# A nanobody for a DUF3793 domain-containing protein

The target is a DUF3793 domain-containing protein: MSEEMLVCHCSPTLAGLKTGSLFSCPYSSQKMIIKEIREFNQKLTQKGIRIIPVRISDKRMLVYVYRPEKLKEDFSDEKTQIILKCKGYDCTNLSQCICRLIQKLQSDPDFPHEIGLFLGYPAEDVKGFIENKAACSKCSGCWKVYGDEQAARILFKKYKKCTEIYCRRWKSGVAVEQLTITI

Starting nanobody, numbered sequentially: QVQLVETGGGLVQAGGSLRLSCVASGGLSDEVIMGWFRQAPGKERDFVAGILLNYGNTYYQDSVKGRFTISRDNAKNTVYLQMNSLKPEDTAVYYCKAGQMHLGGDFRIEDVWGRGTLVTVSS

Backbone model:
């Protein structure tokens, strides 16, 4: 796992605009990638970032990068709590929620549709996605929109612009620590 | 934009074997669960078997464990269901499903279904 992958896949989260990001990457050595994740956590934890593998195979890893304080704030929302409780999460225990998500990602023959709540998607859009199986959305971008389409389009543009700026700055020599906002 | 086409259905005697194929055309994401569902006459569509393509995890309904095997040929974008020791209760239309999680800035979860292939198991 490289700095480039963090910057190109997780910039809105690093910038404090988004609760979390999820990306998949190949790797050749499990020992090396676990060490790299640990080292990134050492550098970024004090800035409010956590990096965890949520699925690992011989050759590929699914990585969750998030802001625990922002996730805690998101999970205080009543609509979000209703969805989480229906899906078997204890929304008063963030660690349990993450462990449960990891179990679902590993053991279920379907992807958990509520995963959007862990990424910072609005509860209305996640509820609409669950109920409609991604059909009849108002628009698509960073997610399927069932709620406020204008607000979502503004946010999609902001995320896209953030990623473009962060990737450019990284390529010019700015370290990921310098790009990561402390929150 | 992904399309799934099932083949390999047909008529077989109890105790026999069939191999179903599901060919995916179009772009698959890196996070895909492909699987088989079946619908018997007058019943709901039920899960049979699934495979998490890039991780290798497999999933089976209890009634088919030990008899059915799901596999993939990555070079051909094809998923197989090897069905052995077939019973009359396995008679159904078998559907291929691809569940995709698109990652990055355009995150979404998407399900795609094939048209189905009929399997008939006679006594």
């Amino acid at each position: 796992m490289s700095e480039e992958m963090l910057v190109c896949h997780c910039s809105p989260t690093l910038a404090g605009l988004k609760t979390g990001s999820l990306f998949s990457c190949p790797y050749s050595s499990q020992k090396m990638i676990i060490k790299e994740i640990r080292e990134f956590n050492q550098k970024l934890t004090q800035k409010g970032i956590r990096i965890i593998p949520v699925r690992i195979s011989d050759k590929r890893m699914l990585v969750y990068v998030y802001r625990p304080e922002k996730l805690k704030e998101d999970f205080s929302d009543e609509k979000t709590q209703i969805i989480l409780k229906c899906k078997g999460y204890d929304c008063t225990n963030l660690s349990q929620c993450i462990c449960r998500l990891i179990q679902k990602l590993q053991s279920d023959p379907d992807f958990p549709h509520e995963i959007g709540l862990f990424l910072g998607y609005p509860a209305e859009d996640v509820k609409g996605f669950i109920e409609n199986k991604a059909a009849c959305s108002k628009c698509s971008g960073c997610w399927k929109v069932y709620g406020d389409e204008q607000a979502a389009r503004i946010l999609f543009k902001k995320y896209k612009k953030c990623t473009e700026i962060y990737c450019r700055r990284w390529k010019s020599g700015v370290a990921v620590e310098q790009l990561t906002i402390t929150i | 934009q992904v399309q799934l086409v099932e083949t390999g259905g047909g008529l077989v005697q109890a105790g026999g074997s069939l191999r179903l194929s599901c060919v995916a055309s179009g772009g698959l994401s890196d996070e895909v669960i492909m699987g088989w569902f079946r619908q018997a006459p007058g019943k709901e569509r039920d899960f049979v078997a699934g495979i998490l393509l890039n991780y290798g995890n497999t999933y089976y309904q209890d009634s088919v464990k030990g008899r059915f095997t799901i596999s993939r040929d990555n070079a051909k974008n094809t998923v197989y269901l090897q069905m052995n020791s077939l019973k009359p209760e396995d008679t159904a239309v078998y559907y291929c499903k691809a569940g995709q999680m698109h990652l990055g800035g355009d995150f979404r979860i998407e399900d795609v279904w094939g048209r189905g292939t009929l399997v008939t198991v006679s006594s």

All structures and binding changes here are predicted, not measured.

## Hydrophobic contacts and CDR1

Trial 1. Binder Ile33 rests on target Pro109, Asp110 and Phe111, Leu103 on target residues 22–24, and Phe107 on target Ile115, Leu119 and Tyr121. What does I33V/L103Q/F107L do to predicted affinity?

Result: It reduces it sharply, leaving no reliable pose. Smaller or more polar side chains probably cover these patches poorly. The starting design remains the current lead, which only an improvement replaces.

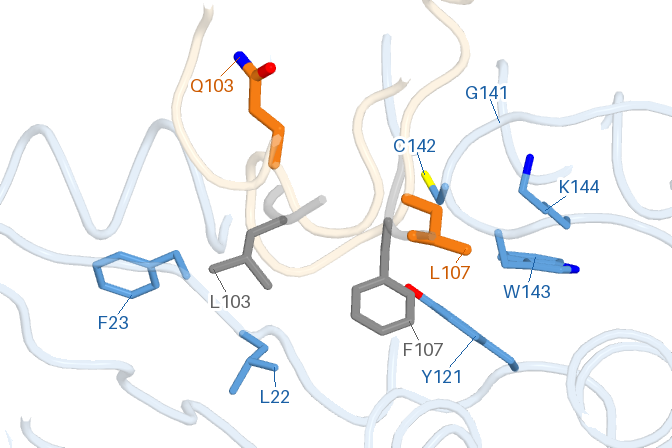
F107L and L103Q near target Leu22, Phe23 and Tyr121, with old side chains gray, new ones orange and target residues blue. In every panel, a dashed line is a polar contact in that particular model; the discussion ignores those that don't recur across predictions.

Trial 2. Binder Glu31 hydrogen-bonds to target Ser24 and salt-bridges Arg55. Binder Asn54 grazes target Ser57 and Arg60, while Asp106 has no steady partner. How is predicted binding affected by E31M/N54Y/D106P?

Result: Very negatively, with no dependable pose. Methionine cannot keep the salt bridge, though the other mutations may also hurt.

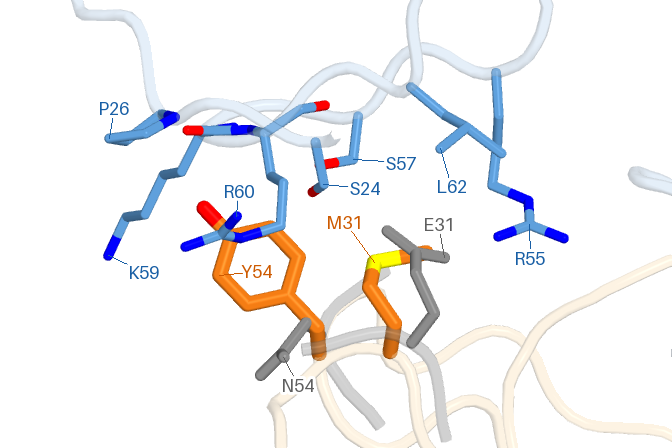
E31M and N54Y, overlaid on the earlier pose, near target Ser24, Arg55 and Arg60.

Trial 3. Binder Asp30 salt-bridges target Arg60, Val32 brushes target Phe111, and Asn57 makes no lasting contact. Is D30N/V32G/N57Q predicted to improve on the current lead?

Result: No, it is a large step backward, without a convincing pose. The lost charge or a floppier CDR1 could be responsible.

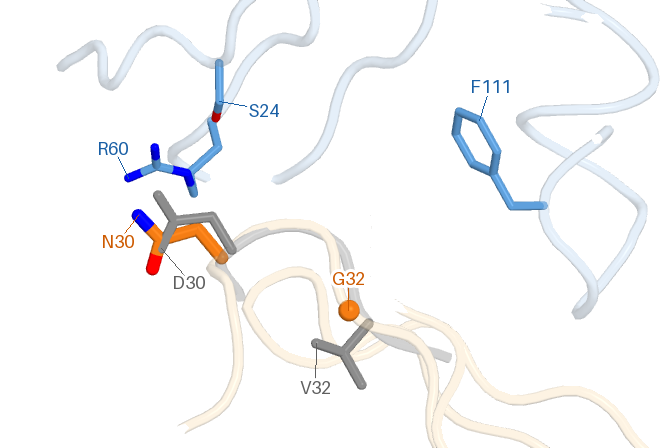
D30N and V32G near target Arg60 and Phe111.

## The target's Pro109–Phe111 loop

Trial 4. Binder Ile33 lies against this loop. Does I33K make the modelled association less stable?

Result: Yes, much less, and the pose becomes uncertain. In these surroundings, lysine may lack partners to offset burying its charge.

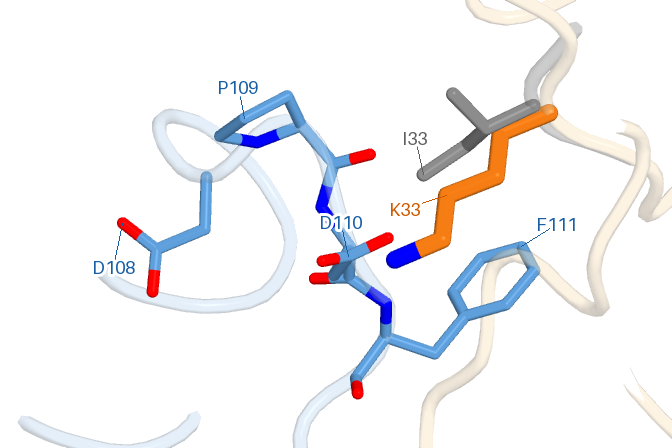
I33K, overlaid on the earlier pose, near target Pro109, Asp110 and Phe111.

Trial 5. Binder Gly99 scarcely reaches target Phe111. Does G99Q sacrifice predicted binding strength?

Result: No, strength improves, and G99Q joins the current lead. Gln99 lies against target Asp110 and Phe111, hydrogen-bonding to the former and to the latter's backbone. Filling this space apparently outweighs losing binder Lys97's salt bridge to target Asp110.

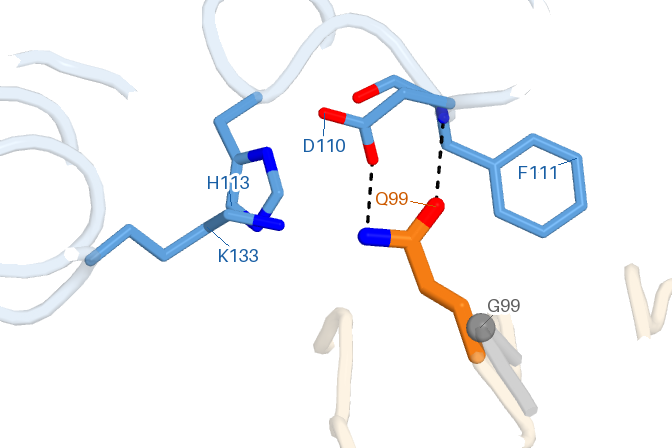
G99Q beside target Asp110 and Phe111.

Trial 6. Binder Ile33 still contacts target residues 109–111. Is I33F predicted to strengthen or weaken binding?

Result: To weaken it greatly. Phe33 touches target Pro109 and Phe111 but not Asp110, which trades its hydrogen bond with binder Gln99 for the Lys97 salt bridge. The rigid ring may fit awkwardly here.

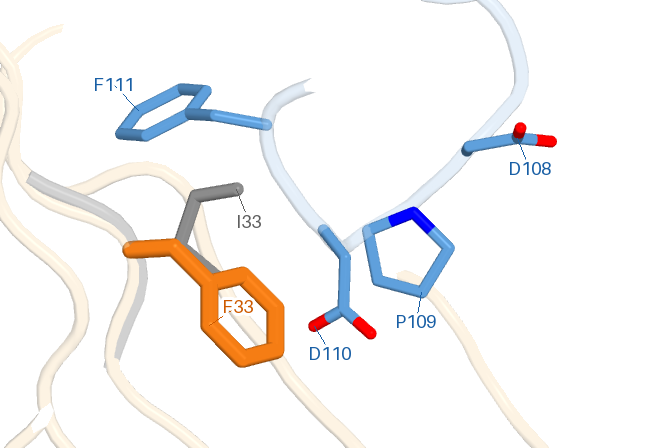
I33F beside target Pro109, Asp110 and Phe111.

## The Arg55 strand and the CDR3 edge

Trial 7. Binder Asp30 pairs with target Arg60, Ile33 meets the Pro109 loop, and Leu52 lies against target Arg55 and Phe111. What does D30R/I33V/L52H do to predicted affinity?

Result: It falls steeply, and no trustworthy pose emerges. Repulsion between binder Arg30 and target Arg60 is one plausible cause.

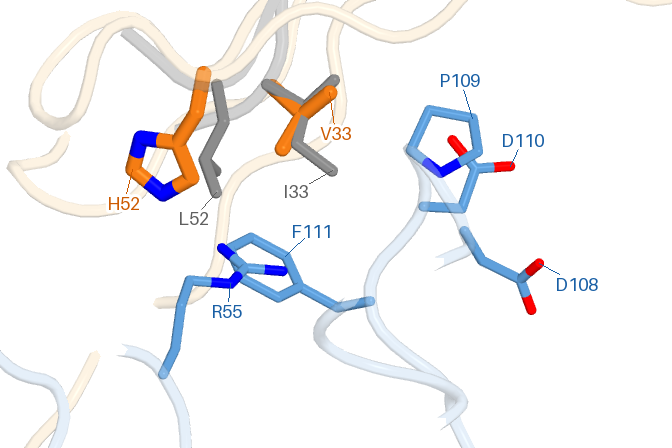
I33V and L52H near target Arg55, Pro109 and Phe111.

Trial 8. Binder Leu52 contacts target Arg55 and Phe111, Asn54 skims target Ser57 and Arg60, and Gly105 hardly meets target Tyr121, Phe156 and Tyr159. How does L52D/N54E/G105I affect predicted binding?

Result: Positively, and all three carry forward. Asp52 salt-bridges target Arg55. Glu54 hydrogen-bonds to target Ser57 and rests on Arg60, though near the like-charged Asp58. Ile105 nestles against target Phe156 and Tyr159, its backbone hydrogen-bonding to Tyr121. Both charge matching and hydrophobic burial may help, but their shares are unknown.

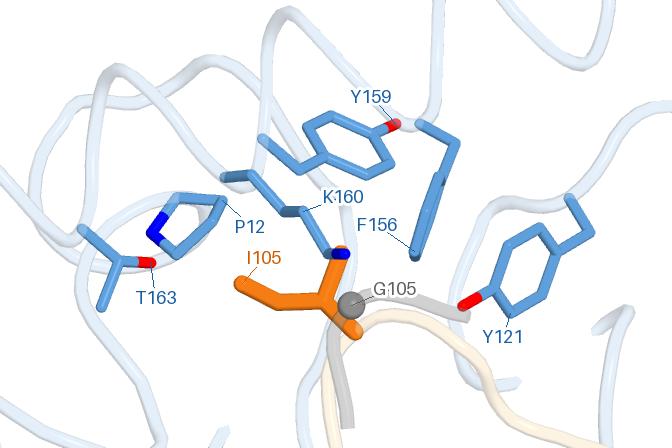
G105I near target Tyr121, Phe156 and Tyr159.

Trial 9. Binder Tyr59 hydrogen-bonds to target Gln106's backbone and covers residues 107–109, while Ile109 touches target Phe111 and His113. Is Y59S/I109V a predicted improvement?

Result: No, it is a major setback. Ser59 only grazes target Pro109, and Val109 keeps just His113. Both side chains seem too short.

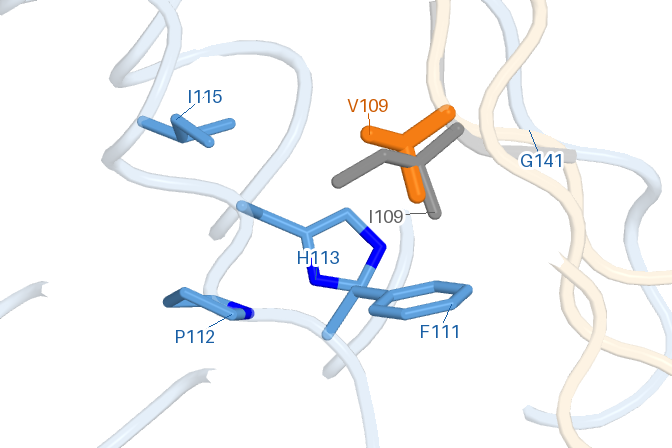
I109V near target Phe111 and His113.

Trial 10. Binder Glu54 hydrogen-bonds to target Ser57, Gln99 to target Phe111's backbone, and Ile105 leans on target Phe156 and Tyr159. Does E54N/Q99E/I105G destabilize the modelled association?

Result: Yes, severely, leaving no credible pose. Two reversions presumably undo useful contacts, and Glu99 may repel target Asp110.

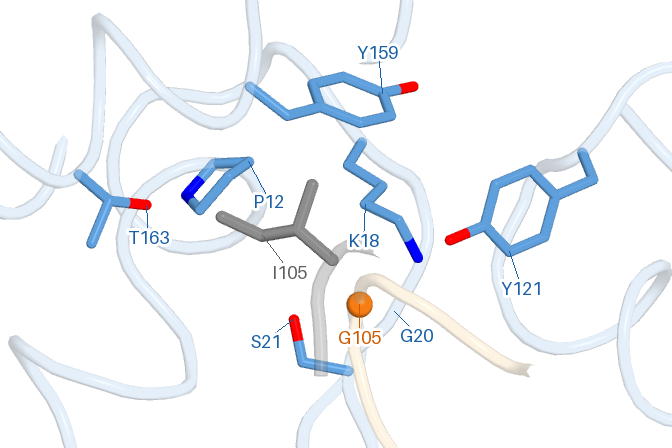
I105G, overlaid on the earlier pose, near target Tyr121 and Tyr159.

Trial 11. Binder Ser29 has no steady partner, Glu54 engages target Ser57 and Arg60, and Asn57 now hydrogen-bonds to target Gln106's backbone. Does S29F/E54N/N57D sacrifice predicted strength?

Result: Yes, a great deal. Phe29 finds no partner and Asn54 makes only glancing contact. Asp57 salt-bridges target Arg55, but binder Asp30 and Glu31 lose their salt bridges, probably a poor exchange.

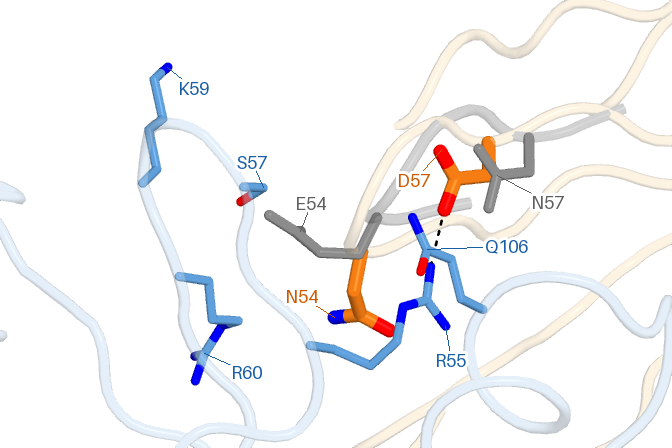
E54N and N57D near target Arg55, Ser57 and Gln106.

## Around the target's Gln106–His113 stretch

Trial 12. Binder Val32 brushes target Phe111, and Ile109 contacts target Phe111 and His113. Is V32I/I109L predicted to strengthen or weaken binding?

Result: To weaken it substantially. Ile32 adds little, while Leu109 also reaches target Phe129. Elsewhere, binder Glu54 leaves target Ser57 and Glu31 leaves target Leu62, but the contacts do not readily explain so large a drop.

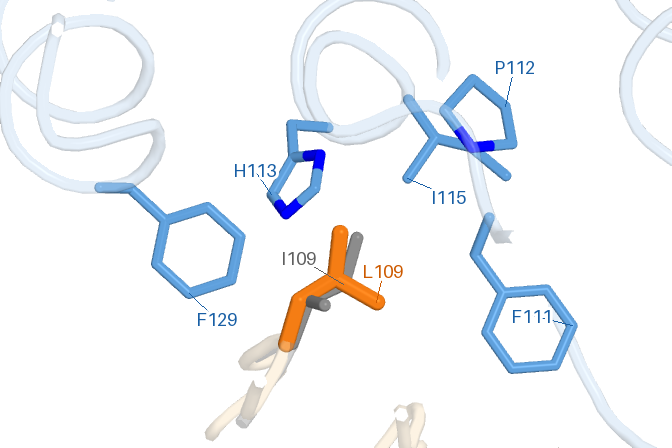
I109L near target Phe111, His113 and Phe129.

Trial 13. Binder Tyr55 lies along target residues 55–57, and Tyr59 along target residues 106–109. What does Y55R/Y59A do to predicted affinity?

Result: It lowers it heavily, and the pose moves. Binder Arg55 hydrogen-bonds to target Gln106's backbone but sits near the target's own Arg55, while Ala59 retains only Pro109. Repulsion and lost aromatic surface probably both count.

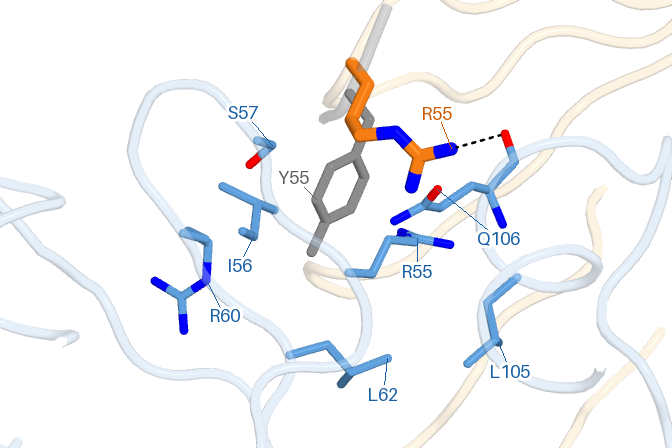
Y55R near target Arg55, Ser57 and Gln106.

Trial 14. Binder Ile33 rests on target residues 109–111, and Gln99 contacts target Phe111, hydrogen-bonding to its backbone. How does I33K/Q99H affect predicted binding?

Result: Positively, and both enter the current lead. Lys33 lies against target Pro109 and Phe111 and hydrogen-bonds to the backbones of Leu105 and Asp108, despite the nearby Arg55. His99 keeps the backbone hydrogen bond and also touches target Asp110. I33K fared badly in trial 4, so context seems to matter: binder Asp52 may now offset the charge, or His99 may supply the gain.

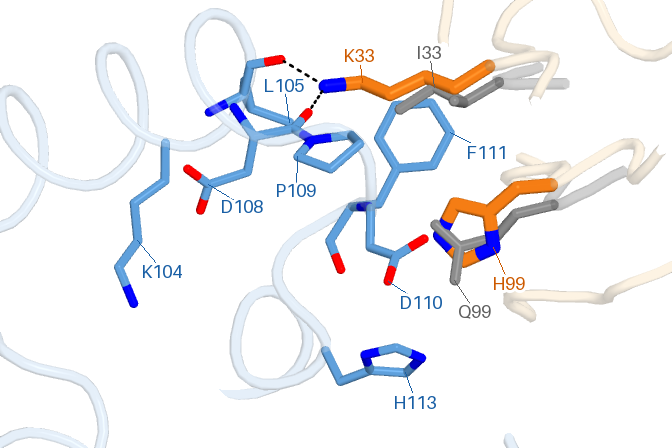
I33K and Q99H near target Leu105, Asp108, Asp110 and Phe111.

Trial 15. Binder Tyr59 covers target residues 106–109 with a hydrogen bond to Gln106's backbone, and Phe107 sits on target Ile115, Leu119 and Tyr121. Is Y59M/F107W predicted to improve on the current lead?

Result: No, it is a step backward. Trp107 additionally reaches target Gly116 and Phe129, but Met59 keeps only Asp108 and Pro109. The lost hydrogen bond may be to blame, although neither mutation is tried alone.

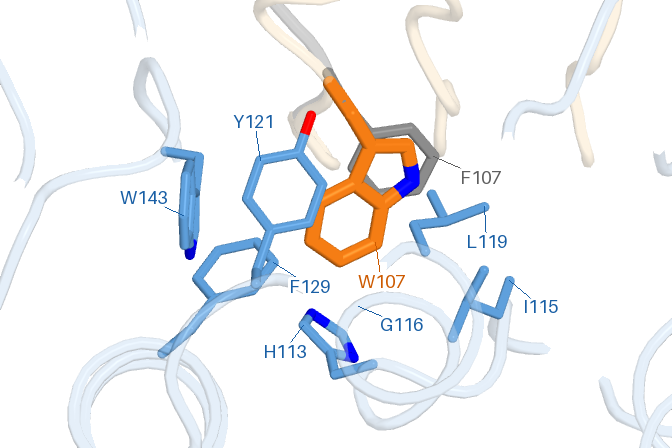
F107W near target Ile115, Leu119, Tyr121 and Phe129.

## The whole interface

The best design comes from trial 14 and carries I33K/L52D/N54E/G99H/G105I, with predicted binding far better than at the start: QVQLVETGGGLVQAGGSLRLSCVASGGLSDEVKMGWFRQAPGKERDFVAGIDLEYGNTYYQDSVKGRFTISRDNAKNTVYLQMNSLKPEDTAVYYCKAHQMHLGIDFRIEDVWGRGTLVTVSS

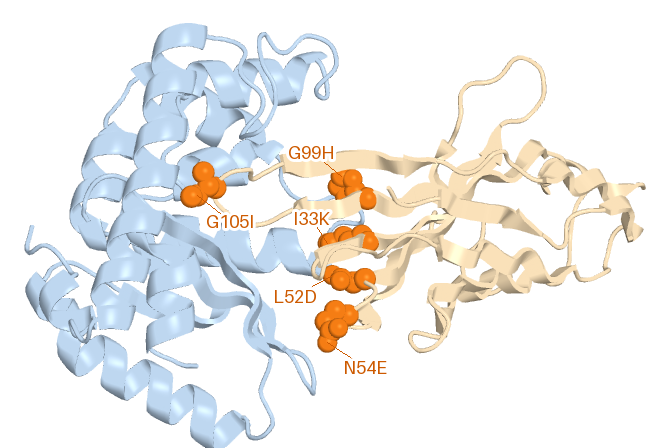
The final complex, with the target pale blue, the binder pale orange and mutated side chains as orange spheres.

The predictions favor acidic binder residues facing the target's Arg55–Arg60 stretch: Asp30, Glu31, Asp52 and Glu54. They favor hydrophobic CDR3 side chains, with Met101 on target Phe111 and Ile115, Leu103 on Leu22 and Phe23, Ile105 on Tyr159, Phe107 on Leu119 and Tyr121, and Ile109 on His113.

Along the target's Leu105–Phe111 segment, they favor backbone hydrogen bonds from binder Tyr59, from glutamine or histidine at 99, and, in the later background, from Lys33. Binder Lys97 pairs with target Asp110.

They disfavor phenylalanine at binder position 33. More tentatively, since these mutations come in groups, they disfavor arginine at 30 or 55, glutamate at 99, smaller hydrophobic side chains and replacing Tyr59.